The target was an EthD domain-containing protein from the fungal order Diaporthales. Its site ran along a helical stretch, through the following loop and onto a strand. The binder was a nanobody, with residues numbered sequentially along each chain rather than by an antibody scheme.

Target sequence: MSTTPQLLVTILYPSVEGATFDLEYYNNKHLPLVAEKWGKHGLTSYYVADLRGAPGPYSIQSTIIWEGSIETFQRAATEDGAEVHADVANFSSEKPIALVGPVVKSQI

Starting nanobody: EVQLVESGGGLVQPGGSLRLSCAASGFALSYYWMSWVRQAPGKGLEWIGRIPNERRTKYNPSLKSLVTISRDNSKNTLYLQMNSLRAEDTATYYCAREPHWVGSDDWIWGQGTTVTVSS

Predicted complex (target, then binder):
């Protein structure tokens, strides 16, 4: 039984007019980089959803399951995130937004 | 210490061209999305464009034909090339470092460089 807090970290890429997103690069290059940089800090798993099949304000959604507090995530993102942030320009025309929140309920 | 210092402003004739520079220190430009913004006298801020990398530079559609943003990572310097300048391009021009979307970053601004387009 774990007493470590958990977070959901959801990254959303906007679907504005003219936006481009290279999902193959994202899945095969960017996400492995993210796992390399943040796997030692708290990243345990992630899920990627392709939202482009329906109308809406976002094209791609990723959710990271993070073992730790919001403070541990912010520290990892600040100290070990420069290459992750720089890499976004290689697959997305748009800067993403992030939603970070502690998990208050989970169930299988 | 993180700083951005713009230079290259001055008086230019209508129809002229000018290249502004933004020297960055305390961080590597290649790790951040960088922007140019201007403010005409008595007006609000107007976004000119941003450069995440050379292949994905984006411009304000109303200025796209007049400006080019570039950078030289070996000199840690951002550039704004402006052509066919008109009186309405008179403004203070700022470079800015955009915050990352995670972490505890904030916008970093330079002091600005003034461009006056006048006969």
């Amino acid at each position: 039984m774990s007493t470590t807090p958990q977070l959901l970290v959801t990254i959303l890429y906007p679907s504005v007019e003219g936006a481009t997103f290279d999902l193959e690069y994202y899945n095969n290059k960017h996400l492995p980089l993210v796992a390399e940089k943040w796997g030692k800090h708290g990243l345990t798993s992630y899920y990627v959803a392709d939202l482009r099949g329906a109308p809406g304000p976002y094209s791609i959604q990723s959710t990271i399951i993070w073992e730790g507090s919001i403070e541990t995530f912010q520290r990892a993102a600040t100290e070990d995130g420069a290459e992750v942030h720089a890499d976004v320009a290689n697959f997305s025309s748009e800067k993403p937004i992030a939603l970070v929140g502690p998990v208050v309920k989970s169930q299988i | 210490e993180v700083q951005l210092v713009e230079s290259g402003g001055g008086l230019v004739q209508p129809g002229g061209s000018l290249r502004l520079s933004c020297a960055a220190s305390g961080f590597a430009l290649s790790y951040y999305w960088m922007s140019w913004v201007r403010q005409a006298p008595g007006k609000g801020l107007e976004w000119i464009g941003r450069i995440p990398n050379e292949r994905r530079t984006k411009y304000n559609p109303s200025l796209k034909s007049l400006v080019t943003i570039s950078r030289d990572n070996s000199k840690n310097t951002l550039y704004l090339q402006m052509n066919s300048l008109r009186a309405e391009d008179t403004a203070t021009y700022y470079c800015a470092r955009e915050p990352h979307w995670v972490g505890s970053d904030d916008w970093i601004w330079g002091q600005g460089t003034t461009v006056t387009v006048s006969s």

In the starting model, CDR1 and CDR2 lay against the target between Ala82 and Lys95, while CDR3 gathered around target His85 and Lys95. Each candidate was made from the template, meaning the best design up to that point. All structures and binding outcomes here were computed, and none was measured.

With arginine 56 changed to alanine, affinity for the target was expected to stay about level. This CDR2 arginine had hydrogen-bonded to target Thr20 and the Ala89 backbone, and rested against Ala89, Phe91 and Ser92. Alanine only grazed Ala89, so those contacts apparently added little on balance. The template kept arginine.

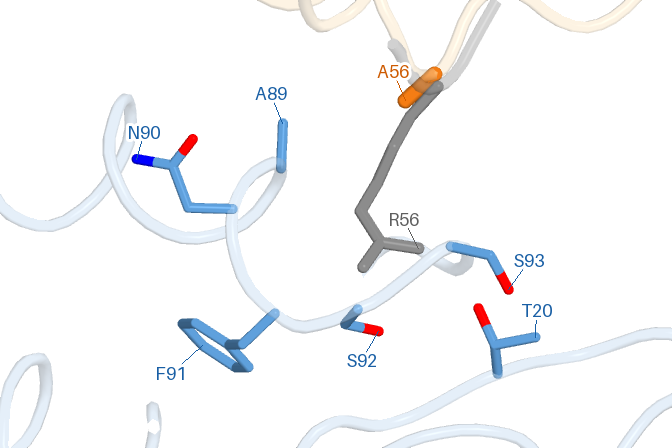
Arginine 56 to alanine near target Thr20 and Ala89 to Ser93, with the old side chain gray, the new one orange and target residues blue. Only one of the repeated predictions is pictured each time, with dashes for its possible hydrogen bonds; the discussion ignores those that don't recur across predictions.

The next candidate paired valine 102 to histidine with serine 104 to asparagine, and the computed verdict was destabilizing for binding. In CDR3, Val102 had met target Phe73, Ala77 and His85, while Ser104 had no lasting partner. The candidate could not be placed reliably. Histidine may have fitted poorly where valine sat, but neither edit was isolated, and both were dropped.

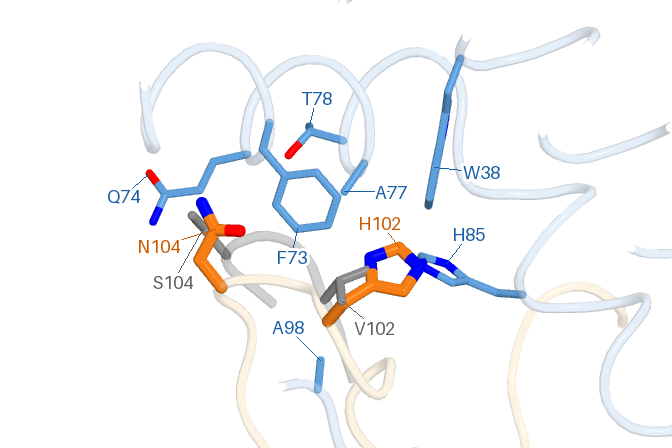
Valine 102 to histidine and serine 104 to asparagine, with target residues including Phe73, Ala77 and His85.

Relative to the template, glutamate 98 to glutamine weakened the predicted association. This CDR3 glutamate had formed a salt bridge with target Lys95. Glutamine has nearly the same shape without the charge, so the charge probably mattered, although the new geometry was uncertain.

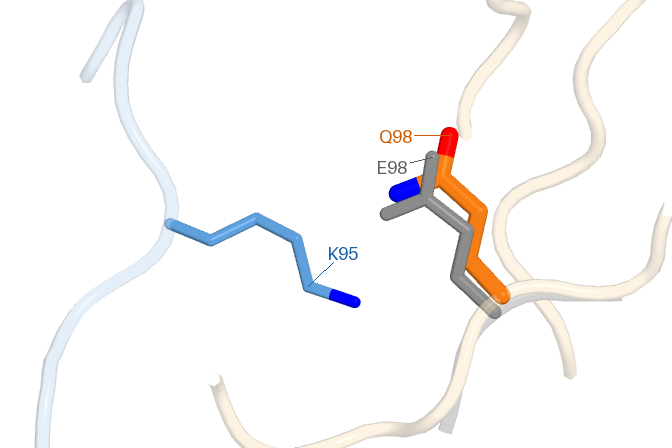
Glutamate 98 to glutamine beside target Lys95.

Modelled binding after asparagine 53 to threonine was weaker. The CDR2 asparagine had lain against target Ala89 and hydrogen-bonded to its backbone. No dependable structure emerged for threonine, whose shorter, branched side chain may have been unable to present a polar group where the amide did.

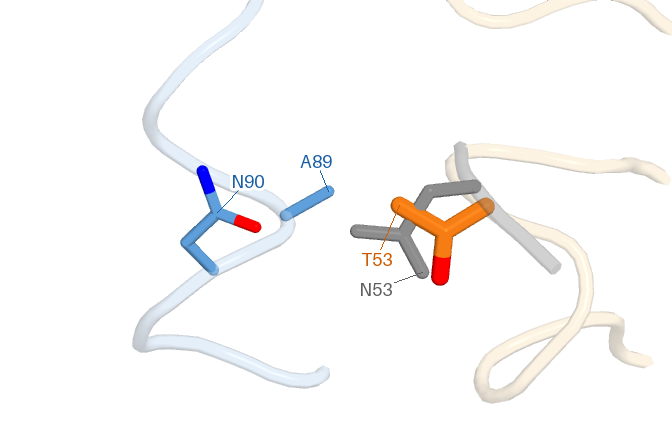
Asparagine 53 to threonine near target Ala89 and Asn90.

In this binder, tryptophan 33 to glutamine sharply reduced predicted binding. The CDR1 ring had covered target Glu94 and Lys95, whose side chains offer nonpolar surface below their charged tips. Glutamine's contacts could not be resolved, but it presumably lacked the broad face needed there. The starting design remained the template.

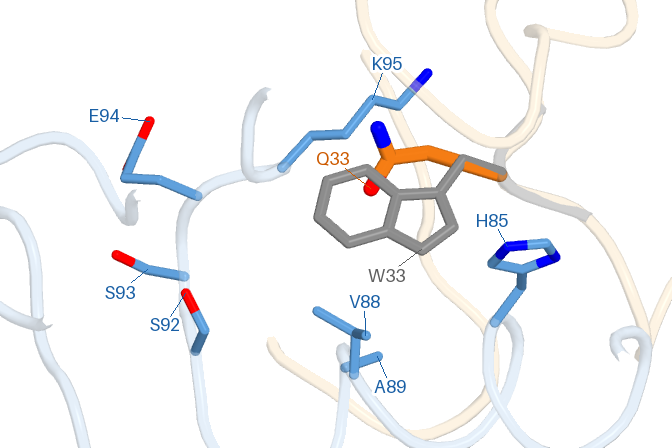
Tryptophan 33 to glutamine, laid onto the earlier design's pose, with target residues including Ala89, Glu94 and Lys95.

With histidine 100 changed to tryptophan, affinity was expected to increase. Histidine at this CDR3 position had touched and hydrogen-bonded to target His85. Tryptophan gave up the bond but spread across Gly81, Ala82 and His85, where the small glycine and alanine probably left room for a large ring against the helix.

Elsewhere, binder Trp33 gained target Ala89, binder Trp101 traded target Val88 and Lys95 for Ile11 and Ala98, and binder Arg56 lost target Phe91. This candidate became the template.

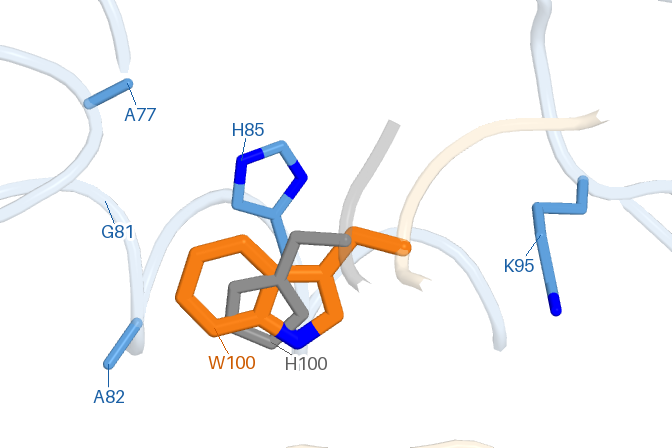
Histidine 100 to tryptophan, with target residues including Gly81, Ala82 and His85.

For proline 99 to aspartate, the computed verdict was destabilizing for binding. The CDR3 backbone kept its hydrogen bond to target Lys95, and aspartate added a salt bridge to the same lysine. However, binder Asn53, Arg56 and Trp101 lost their packing against target Ala89, Ser92 and Ile11, respectively. Proline's rigidity may have held the loop in a shape worth more than another charge pair, and it was retained.

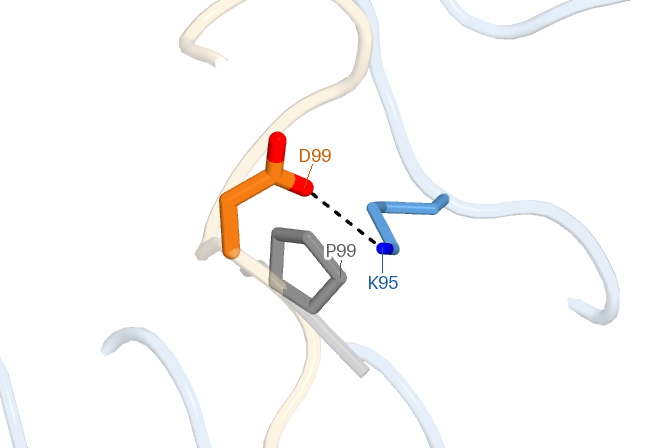
Proline 99 to aspartate beside target Lys95.

Compared with the template, tyrosine 31 to lysine together with asparagine 53 to aspartate greatly weakened the predicted association. Binder Tyr31 in CDR1 had leaned on target Ala82 and Ala86, and binder Asn53 on target Ala89. The new arrangement was unresolved. Both edits put charges near alanines that could offer no countercharge, a plausible cost that could not be divided between them.

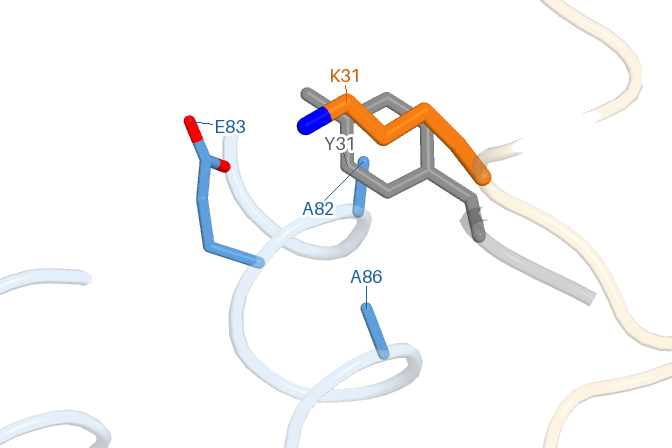
Tyrosine 31 to lysine near target Ala82, Glu83 and Ala86.

Predicted binding after tryptophan 100 to glycine was far weaker. The edit removed the ring that had covered target Gly81, Ala82 and His85, and the complex no longer took a trustworthy shape. Lost surface and a more flexible CDR3 could both have contributed.

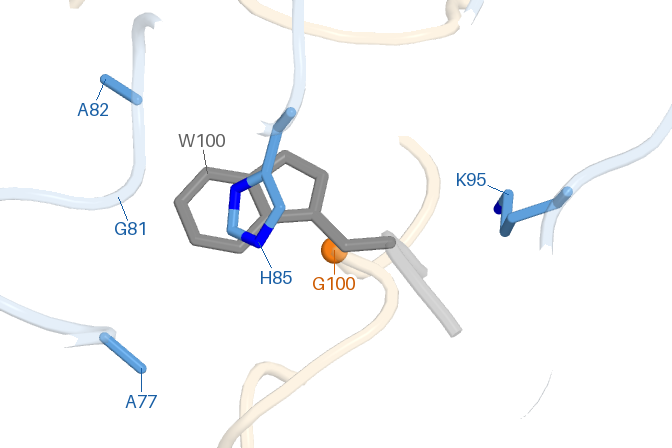
Tryptophan 100 to glycine, with target residues including Gly81, Ala82 and His85.

In this nanobody, asparagine 53 to isoleucine cut modelled binding severely. Asparagine had sat against target Ala89, seemingly a suitable neighbour for a hydrophobic residue, yet the isoleucine candidate could not be positioned with confidence. As with threonine, branching near the backbone or loss of the amide may have been responsible.

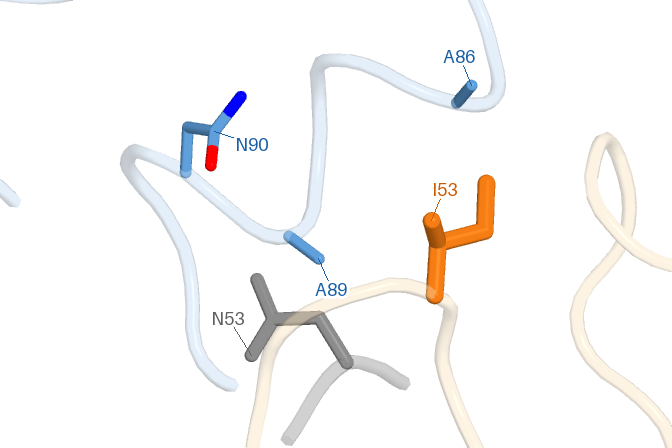
Asparagine 53 to isoleucine near target Ala86, Ala89 and Asn90.

With arginine 56 changed to serine, affinity was expected to remain much the same. Hydrogen bonds to target Thr20 and the Ala89 backbone disappeared, as did packing against Ser92 and Ser93, leaving a faint touch on Ala89. This echoed the alanine result. Perhaps the cost of ordering a long, flexible arginine offset its contacts. The template was unchanged.

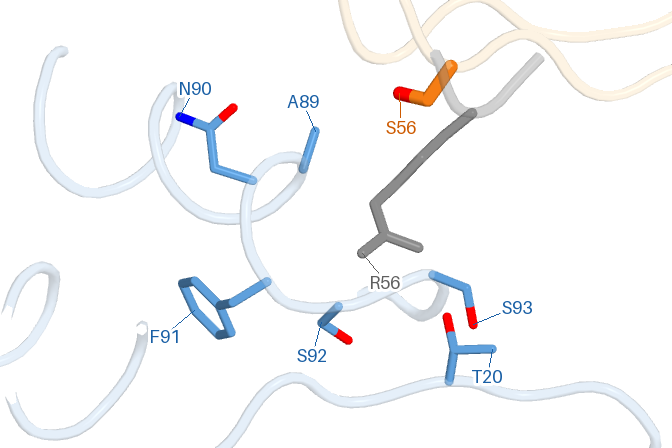
Arginine 56 to serine near target Thr20 and Ala89 to Ser93.

Another candidate carried asparagine 53 to valine, and the computed verdict was strongly destabilizing for binding. What replaced asparagine's contact with target Ala89 could not be established. Valine, like threonine and isoleucine, branches at its first side-chain carbon and has no amide, so shape and polarity both remained possible explanations.

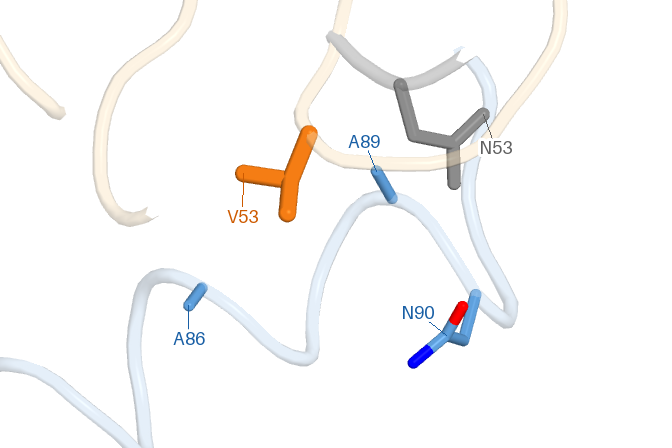
Asparagine 53 to valine, laid onto the earlier design's pose, near target Ala86, Ala89 and Asn90.

Relative to the template, tryptophan 100 to asparagine greatly weakened the modelled association. No reliable placement was found, but a small amide could hardly span target Gly81, Ala82 and His85 as the ring had. This suggested that the position needed more than a side chain to restrain its backbone.

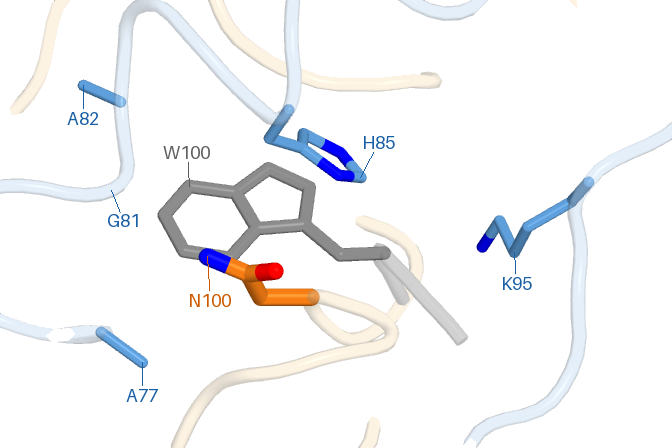
Tryptophan 100 to asparagine, with target residues including Gly81, Ala82 and His85.

Binding after tryptophan 100 to glutamate was predicted to be much weaker. Its contacts were also uncertain. Glutamate offered more length than asparagine but no flat face for target Gly81 and Ala82, and burying its charge there would probably be costly. Tryptophan stayed in the template.

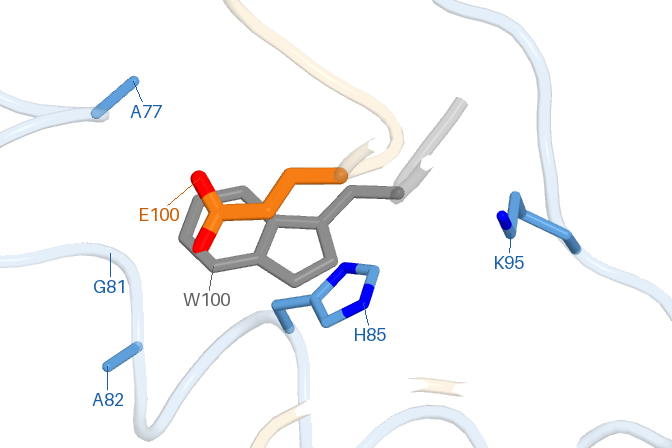
Tryptophan 100 to glutamate near target Ala77, Gly81, Ala82, His85 and Lys95.

In this binder, serine 30 to arginine combined with valine 102 to glutamate boosted predicted binding. Position 30 in CDR1 only brushed target Ala86, before and after. Binder Val102 by now lay along target Lys95, Pro96 and Ile97, with a hydrogen bond between its backbone and that of Pro96. Glutamate kept that bond and the packing against Lys95 and Ile97.

Binder Trp33 gained target Val88 and binder Trp101 gained target Ile97, while binder Tyr31 lost target Ala86. A negative charge near target Lys95 may have helped, but no new salt bridge appeared, and neither edit could be credited alone. Both entered the template.

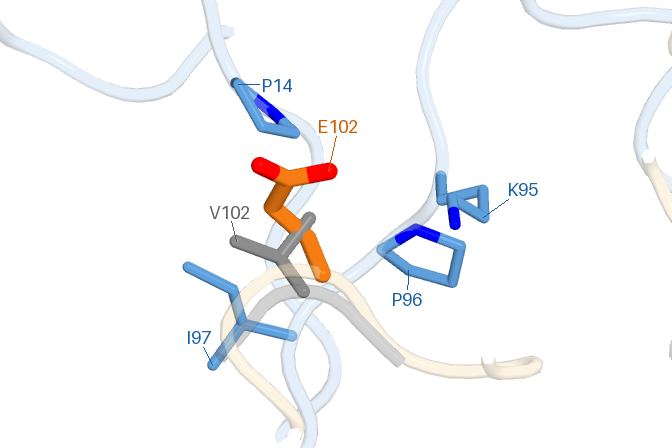
Valine 102 to glutamate near target Pro14, Lys95, Pro96 and Ile97.

With arginine 55 changed to asparagine and glutamate 98 to glutamine, affinity was expected to fall steeply. Arg55 in CDR2 had hydrogen-bonded to target Asn90, and binder Glu98 had lain against target Lys95 in a salt bridge. The candidate's geometry was indeterminate. The glutamine edit had already been unfavorable alone and probably contributed again, while the share due to position 55 was unknown. Neither was kept.

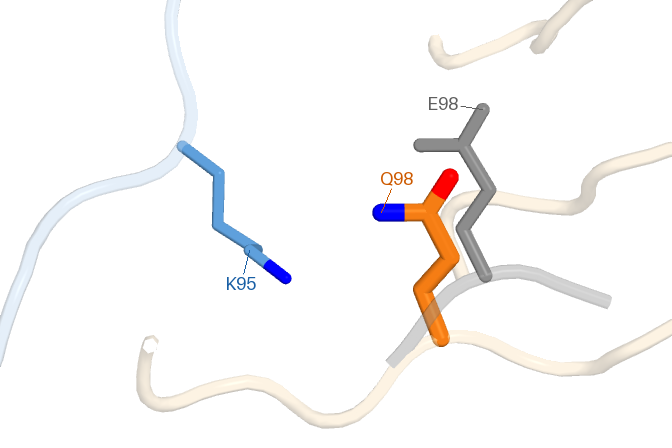
Glutamate 98 to glutamine, shown with target Lys95.

For proline 52 to alanine, the computed verdict was stabilizing for binding. Both residues made only glancing contact with target Ala89, so local contacts did not explain the gain. Farther away, binder Arg30 formed a salt bridge with target Glu83, and binder Trp33 lost target Val88. Removing proline from CDR2 may have let the neighbouring loops settle differently. This candidate became the template.

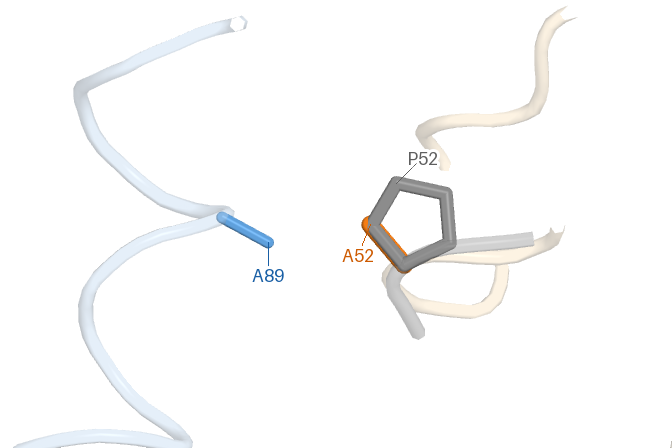
Proline 52 to alanine beside target Ala89.

Against that template, asparagine 53 to leucine with tryptophan 101 to leucine greatly weakened the predicted association. Binder Asn53 had touched target Ala89 and hydrogen-bonded to Asn90, while Trp101 in CDR3 had nestled among target Ile11, His85, Pro96, Ile97 and Ala98. The new contacts could not be assigned. Leucine could supply neither the amide's hydrogen bond nor the ring's breadth, so either edit might have caused the loss. Both were discarded.

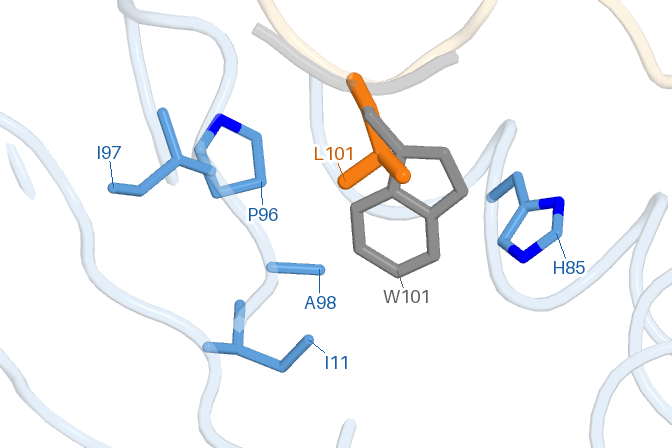
Tryptophan 101 to leucine among target Ile11, His85, Pro96, Ile97 and Ala98.

The best design of the series carried serine 30 to arginine, proline 52 to alanine, histidine 100 to tryptophan and valine 102 to glutamate. It ranked far above the start in predicted binding, and its interface was modelled with confidence.

Final nanobody: EVQLVESGGGLVQPGGSLRLSCAASGFALRYYWMSWVRQAPGKGLEWIGRIANERRTKYNPSLKSLVTISRDNSKNTLYLQMNSLRAEDTATYYCAREPWWEGSDDWIWGQGTTVTVSS

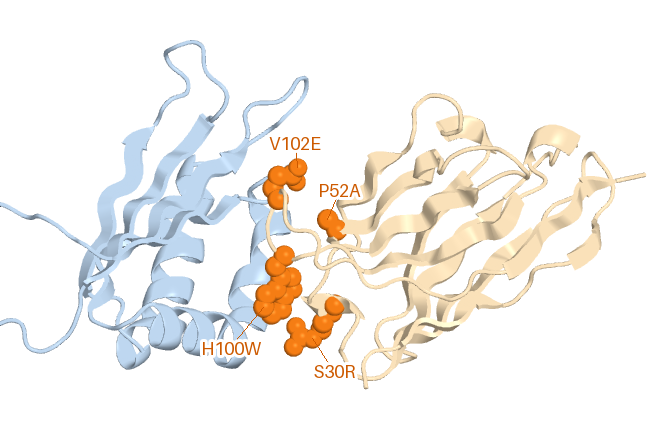
The whole final complex, with the target pale blue, the binder pale orange and side chains that differ from the start as orange spheres.

Against this target, the predictions favored broad aromatic side chains on the binder: Trp100 over target Gly81, Ala82 and His85, and Trp33 along target Ala89 and Ser93 to Lys95. Binder Trp101 appeared to link the target's helix and strands, though it was replaced only in a paired edit. They also favored a negative charge at binder position 98 for target Lys95, proline at 99, and asparagine at 53 beside target Ala89 and Asn90. In the binder, alanine was preferred to proline at 52, and Arg30 and Glu102 were favored as a pair. Position 56 tolerated small residues despite arginine's many contacts.

The changes the predictions disfavored were small or non-aromatic polar residues at binder position 100, glutamine at 33, neutralizing Glu98, and threonine, valine or isoleucine at 53. They also argued against giving up Pro99 for an aspartate, even with the extra salt bridge it brought.